The target was a bacterial YdhG-like domain-containing protein, possibly a single domain of it. Its binding site spanned strands, loops and parts of helices, and mixed aromatic side chains with polar and charged ones.

Target sequence: MAETSRIDAYLNRLPEDQRTALNRVRKQVRSLLPNAEETISYGMPAFKVGDRAVVWFAGWKAHCSIYPLTDRFLRSHSEALKGFQRTKGSLHFTPAVPIPDDLLAALVRERLGDLEREGPGE

Starting design, a 94-residue helical minibinder: SWAREARRLLRRARRLIRRYRRYGGGSLPIVRTLIRIVRVLIREAERRGEISDRANTLEEMLEDIYGDPRVQFSAEAAEEDVRELERIFRRLAR

Predicted complex (target, then binder):
Amino acid sequence: MAETSRIDAYLNRLPEDQRTALNRVRKQVRSLLPNAEETISYGMPAFKVGDRAVVWFAGWKAHCSIYPLTDRFLRSHSEALKGFQRTKGSLHFTPAVPIPDDLLAALVRERLGDLEREGPGE
Amino acid sequence: SWAREARRLLRRARRLIRRYRRYGGGSLPIVRTLIRIVRVLIREAERRGEISDRANTLEEMLEDIYGDPRVQFSAEAAEEDVRELERIFRRLAR
């Protein structure tokens, strides 16, 4: 049978609360991108369509992160984002304050839109 | 030139991955080299007006890994990352 996935191996090294929170993100991204490859890219879980990563996510010492943030997502969801810390390239969350399902879906949709506007080969 | 530097770093990354695969040890030298490659590629893309501050995501991701490493790079995963960076390099070098 298939080996443990690379994302499973990554998540198994995390504290239980982060593993649970990130596995929820993974499951929702999987439902939004059913044909995407689940892999490790640049040291962290990623979902790829073709040769292009749609999102990355990871657990860190004090928070979890999802990458990337797009300008369209930031502009269109500024009110919902007030409760979350951000960097220039990532949205931070914690097991105690997870990303709502609809916000995560919006992040993925806006990222897909950006990739489509860039065209093939990006 | 940026292309000579990127090529040199890509060769170094491949050498480090071969040593890691054959002899083991830690993956931090590989991660450090990947960061340097990403920096060179991002700077050139930014010079061309192709990447915004938000597009610096790869550099942020690798710096996050290097600063708080809990993921072990397998040689296979590292090779895939190098191949992706080579594709980006070739696109920018056209």

Helix 3 of the binder lay across target residues Y42, M44, W56, W60 and Y67, while helix 4 ran past the target loop bearing Y42. Every structure and effect described here came from computational prediction, and none was measured. Each design was compared with the baseline, the best variant up to that point. Substitutions always refer to the binder.

## Design 1: E60S

E60, in helix 3, rested against target Y67 and G89 and hydrogen-bonded to T87, S90 and the G89 backbone. Modeling suggested that, upon E60S, the binder gained a great deal of affinity.

Serine kept these contacts except the bond to S90, and binder D68 and R70 now reached target K61. The shorter, uncharged side chain probably let the helix settle more comfortably while still offering a hydrogen-bonding group. This design became the baseline.

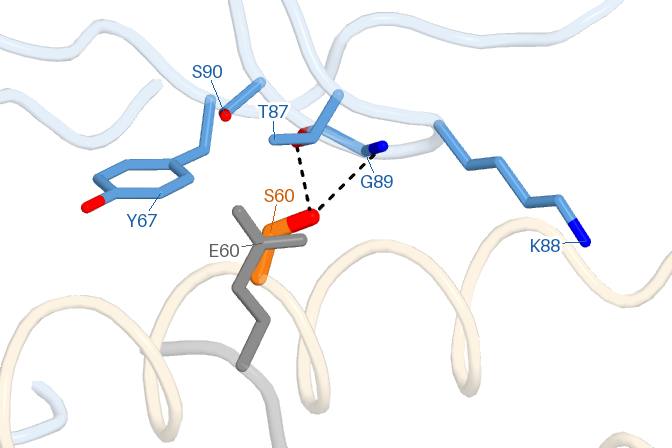
E60S, with the old side chain in gray, the new one in orange, and target Y67, T87, K88, G89 and S90 in blue. In every panel, a dashed line is a polar contact in that particular model; the discussion ignores those that don't recur across predictions.

## Design 2: E80L

E80, in helix 4, lay against target S41 and Y42, with hydrogen bonds to S41 and the Y42 backbone. E80L was expected to weaken binding severely.

Leucine only grazed Y42, and binder A77 lost its contact with that tyrosine. A hydrocarbon side chain cannot accept hydrogen bonds, and losing them along with the packing likely loosened helix 4. E80 was kept.

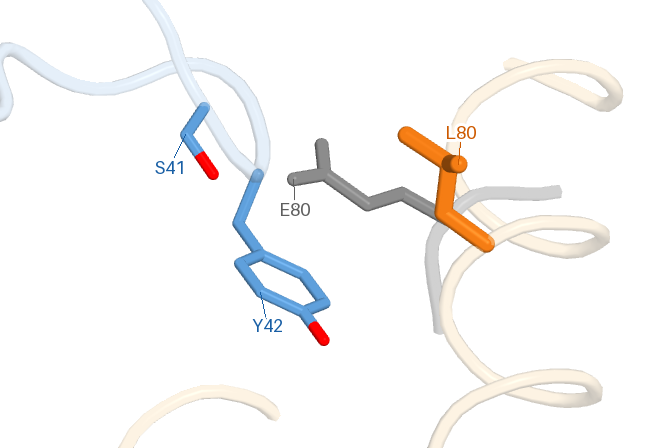
E80L beside target S41 and Y42.

## Design 3: D81F

In the baseline, D81 of helix 4 leaned on target Y42. For predicted binding, D81F was beneficial.

Phenylalanine met the same tyrosine, although binder R70 lost a hydrogen bond to the target W60 backbone. An aromatic ring was plausibly a better neighbor for Y42 than a carboxylate, which is costly to shield from water. D81F joined E60S in the baseline.

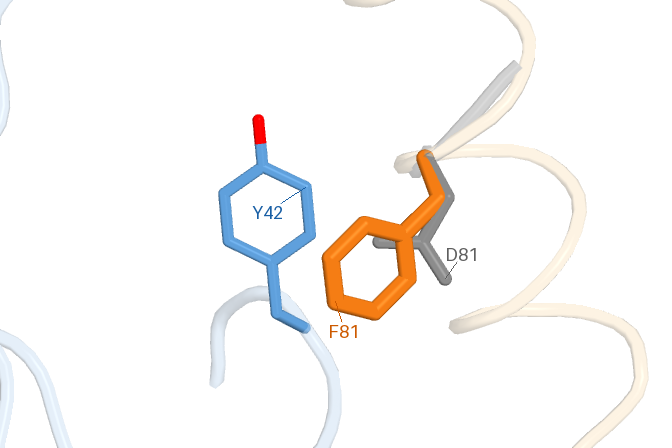
D81F beside target Y42.

## Design 4: D53R

D53, in helix 3, touched target T70 and hydrogen-bonded to the D71 backbone. With D53R, binding held steady, per the model.

Arginine traded those contacts for a salt bridge with D71, while binder I51 lost touch with that residue. The gain and losses may have canceled, and the baseline stood.

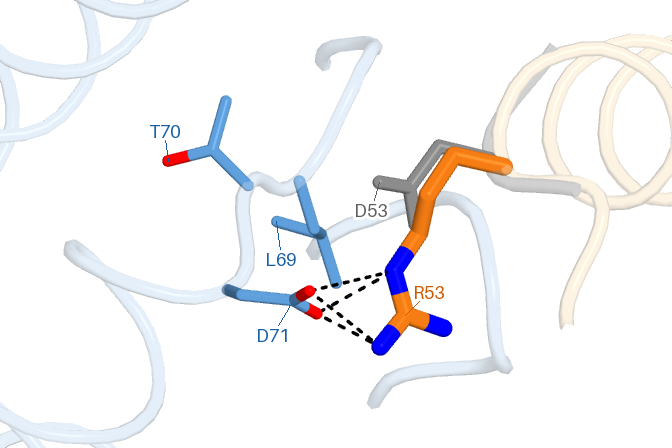
D53R with target L69, T70 and D71.

## Design 5: D53H

The same aspartate, with its contacts to target T70 and D71, was next replaced by histidine. According to the prediction, D53H made the binder no better or worse at holding the target.

Histidine hydrogen-bonded to D71, but binder I51 again lost its contact, and binder R54 lost a salt bridge to target E118. Position 53 seemed to accept quite different polar side chains. D53 stayed.

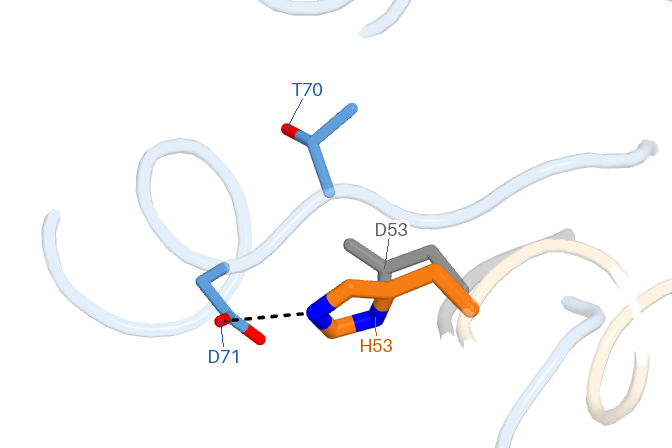
D53H with target T70 and D71.

## Design 6: M61I

M61, in helix 3, nestled among target Y42, M44, W56 and Y67. Modeling suggested that the binder retained its affinity upon M61I.

The shorter, branched isoleucine no longer reached W56 but kept the other partners, and binder R87 gained contact with target E122. Another sizable nonpolar residue apparently served this hydrophobic patch about as well. The baseline kept methionine.

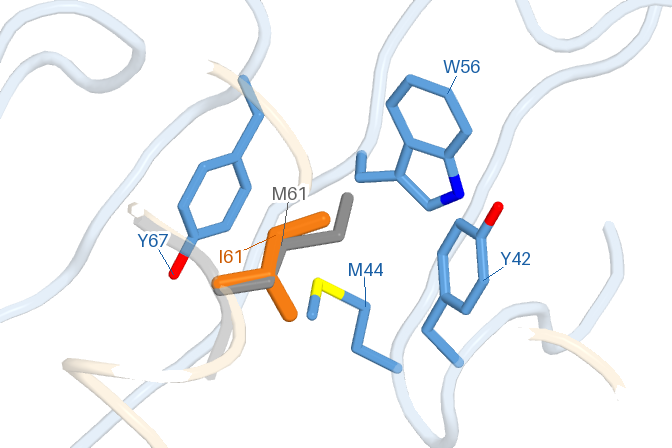
M61I among target Y42, M44, W56 and Y67.

## Design 7: E84G

E84, in helix 4, only brushed target Y42. E84G was expected to leave binding as it was.

Glycine made similarly marginal contact, suggesting that the glutamate side chain had contributed little. The substitution was not carried forward.

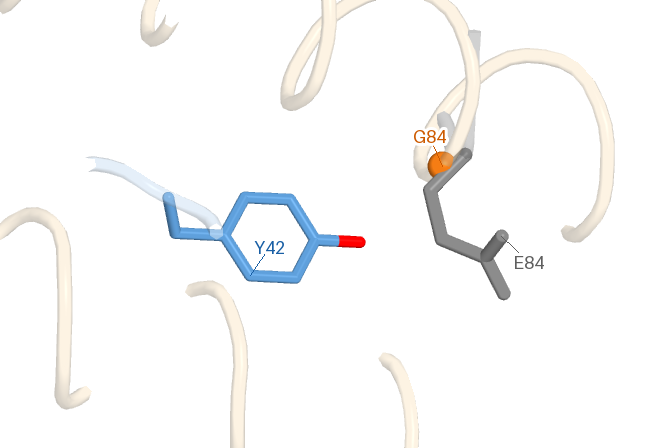
E84G near target Y42.

## Design 8: A77V

A77, also in helix 4, sat against target Y42. For modeled binding, A77V was inconsequential.

Valine touched the same tyrosine and found no new partner, so its extra bulk seemed to be accommodated without adding anything. Alanine remained.

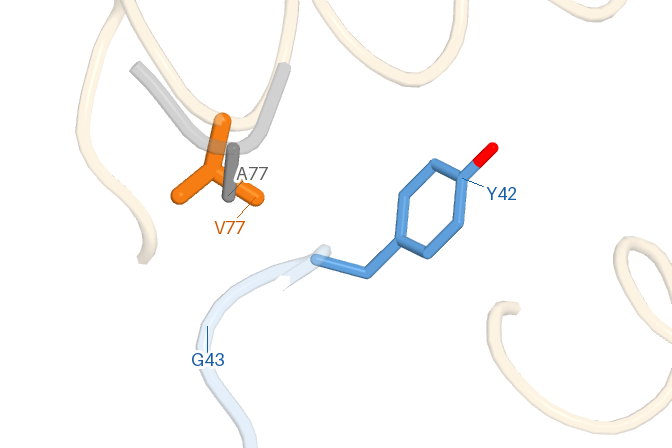
A77V with target Y42 and G43.

## Design 9: T57I

T57, in helix 3, contacted target P68. When T57I was tried, computed binding was essentially unchanged.

Isoleucine also rested on P68. Both residues branch at the beta carbon, and that shared shape may have mattered more than the threonine hydroxyl. T57 was retained.

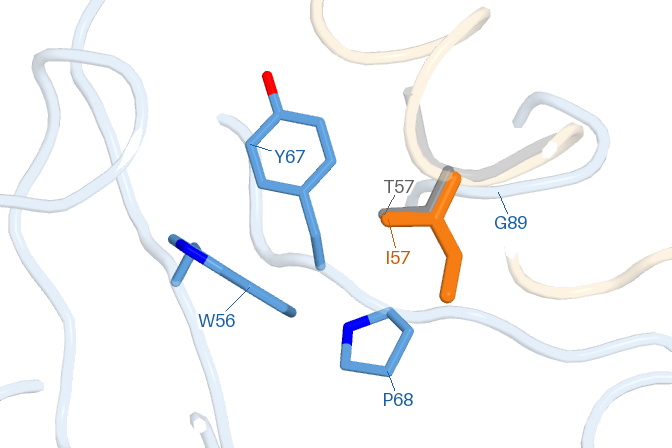
T57I with target W56, Y67, P68 and G89.

## Design 10: I51L

I51, in the loop before helix 3, lay against target D71. According to the prediction, I51L left the binder's hold on the target about the same.

Leucine preserved the contact, as might be expected of an isomer with similar hydrophobicity. The baseline did not change.

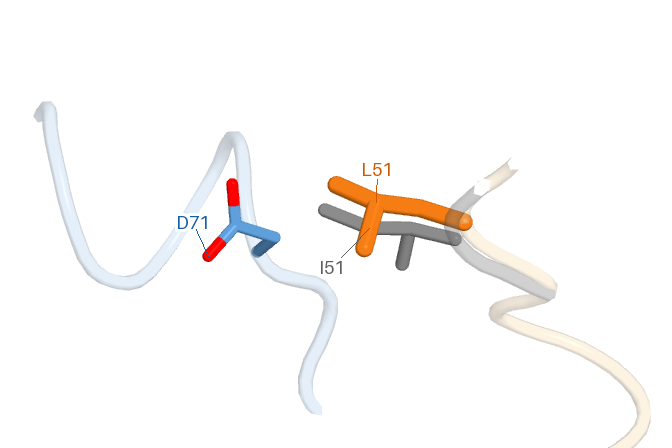
I51L beside target D71.

## Design 11: V71R

V71, in the loop after helix 3, touched target W60. Modeling suggested that, upon V71R, the binder kept its affinity.

Arginine still lay against W60 and added a hydrogen bond to the target G59 backbone. The cost of ordering a long, flexible side chain may have offset that bond. Valine stayed.

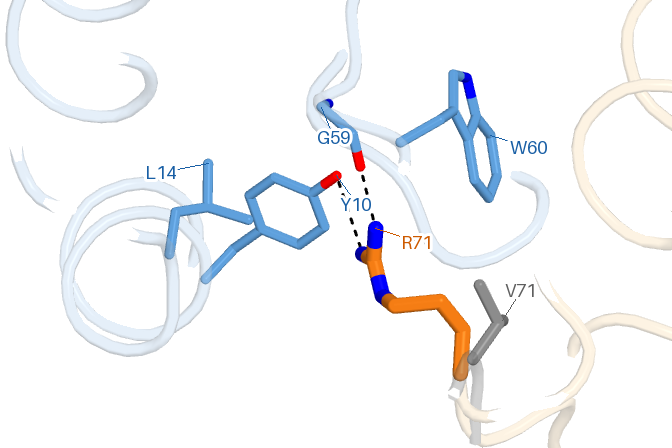
V71R with target Y10, L14, G59 and W60.

## Design 12: P69M

P69, in the same loop, made glancing contact with target K61. P69M was expected to have no appreciable effect on binding.

Methionine found no consistent partner on the target, and the proline's contact was probably too slight to be missed. The substitution was set aside.

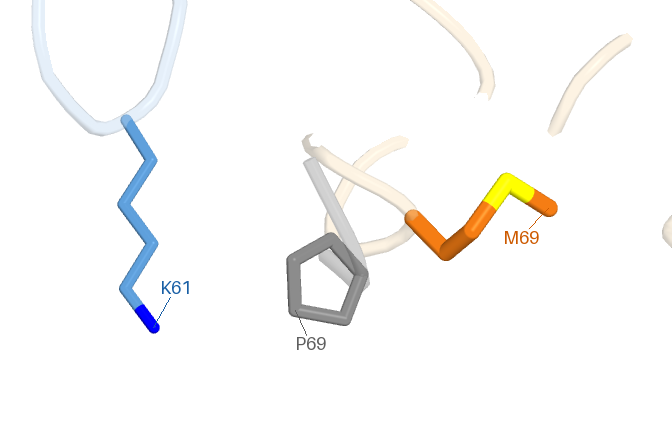
P69M near target K61.

## Design 13: E76D

E76, in helix 4, only just reached target R6. For predicted binding, E76D made little difference.

Aspartate, one methylene shorter, made no lasting contact with the target. Despite their opposite charges, E76 and R6 had apparently not formed an important pair. E76 remained.

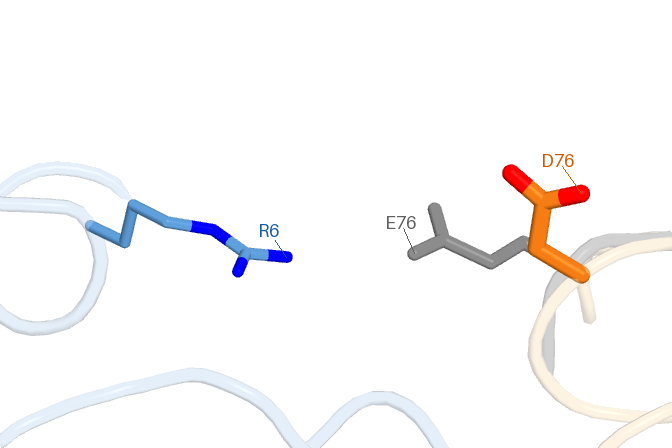
E76D near target R6.

## Design 14: E80Y

E80, hydrogen-bonded to target S41 and the Y42 backbone, was this time replaced by tyrosine. With E80Y, binding dropped, per the model.

Tyrosine stayed in contact with S41 and Y42 but formed neither hydrogen bond. That remaining packing may explain why it fared less badly than leucine, while both results pointed to the value of the carboxylate's hydrogen bonds. E80 was again kept.

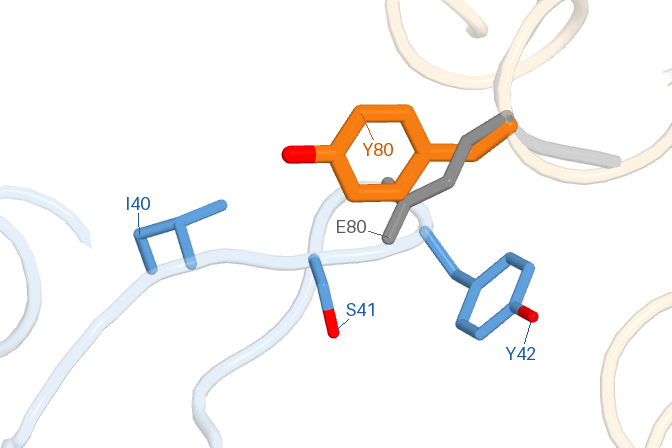
E80Y with target I40, S41 and Y42.

## Design 15: L58A

L58, in helix 3, rested on target Y42. According to the prediction, L58A made the binder neither better nor worse at holding the target.

Alanine fell out of contact, and the salt bridge from binder R54 to target E118 disappeared. Binder M61, A77, E80 and F81 may have covered Y42 well enough without the leucine. The baseline kept L58.

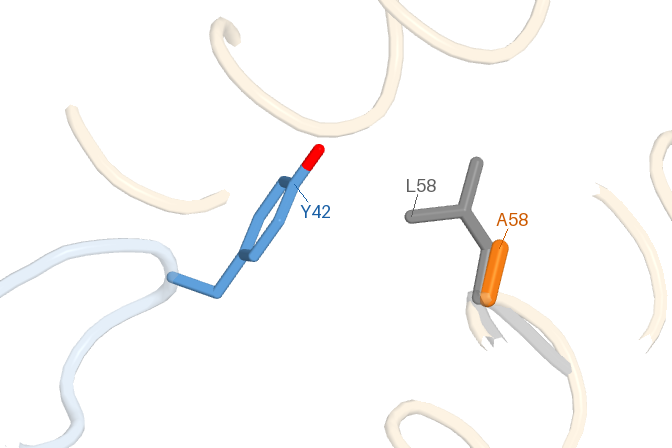
L58A near target Y42.

## Design 16: R54Q

R54, in helix 3, formed a salt bridge with target E118 and a hydrogen bond to the E122 backbone, but also sat near the positive charge of target R52. Modeling suggested that affinity was preserved upon R54Q.

Glutamine made no persistent target contact. Removing attraction and repulsion together possibly left the balance unchanged. R54 stayed.

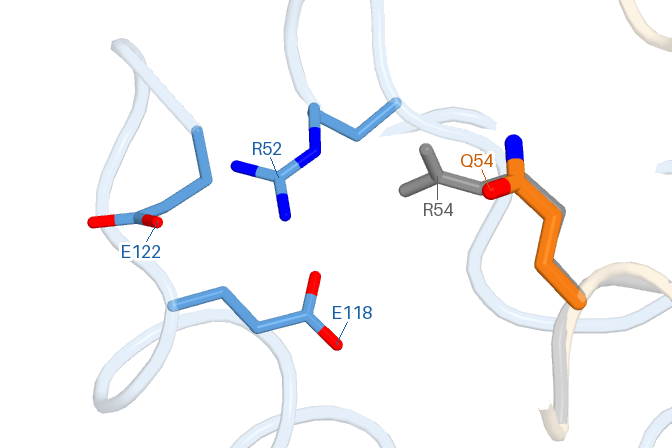
R54Q with target R52, E118 and E122.

## Design 17: M61P

M61, surrounded by target Y42, M44, W56 and Y67, was here changed to proline. M61P was expected to weaken binding.

Proline touched only M44 and Y67, and binder S60 lost its hydrogen bond to the target G89 backbone. Unlike isoleucine, proline lacks the backbone NH that a helix relies on, so it probably disturbed helix 3 as well as filling less of the patch. Methionine was retained.

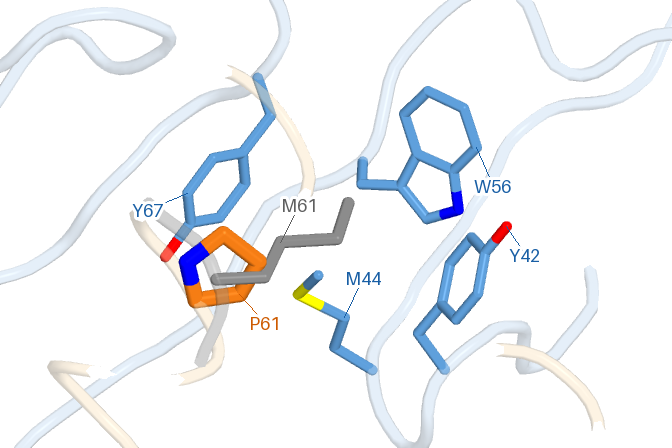
M61P among target Y42, M44, W56 and Y67.

## Design 18: V71G

V71, the loop residue against target W60, was replaced by glycine. For computed binding, V71G was of little consequence.

Glycine no longer engaged the target. Together with V71R, this suggested that the interface depended little on this side chain. The baseline stood.

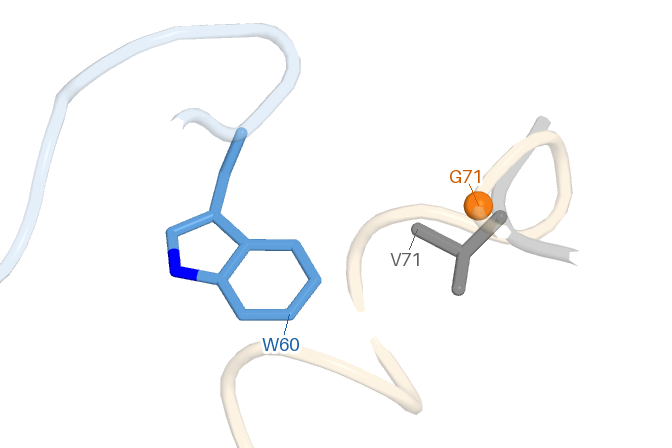
V71G near target W60.

## The best design and what the predictions favored

The best design was design 3, which carried E60S and D81F. It was predicted to bind far better than the starting design, and its interface was modeled with confidence.

Final sequence: SWAREARRLLRRARRLIRRYRRYGGGSLPIVRTLIRIVRVLIREAERRGEISDRANTLESMLEDIYGDPRVQFSAEAAEEFVRELERIFRRLAR

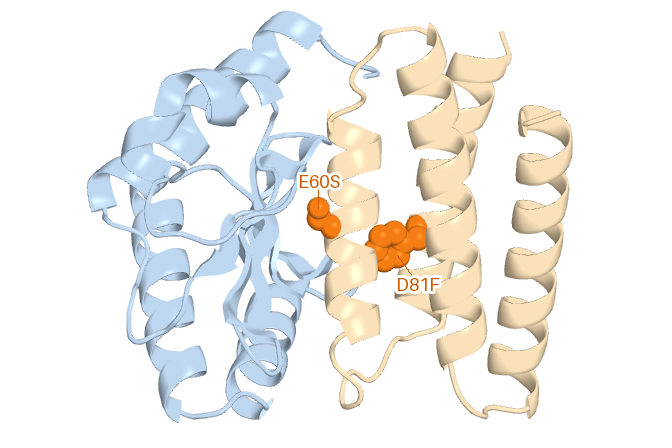
The final complex, with the target in pale blue, the binder in pale orange, and the side chains changed by E60S and D81F as orange spheres.

The predictions favored an interface carried by binder positions 60, 61, 80 and 81. In helix 3, they favored a small polar serine at 60, facing target T87 and G89, and a sizable hydrophobic residue at 61, either methionine or isoleucine, against target Y42, M44 and Y67. In helix 4, they favored glutamate at 80, hydrogen-bonding to target S41 and the Y42 backbone, and phenylalanine over aspartate at 81, against Y42. Binder D64 also hydrogen-bonded to target W60, H63, S65 and Y67, but it was never varied, so its contribution remained untested.

Binder positions 51, 53, 54, 57, 58, 69, 71, 76, 77 and 84 tolerated the single substitutions tried, with no predicted gain even where a new salt bridge or hydrogen bond appeared. The choices to avoid, by these predictions, were the longer, charged glutamate at 60, proline at 61, and side chains at 80 that gave up the glutamate's hydrogen bonds.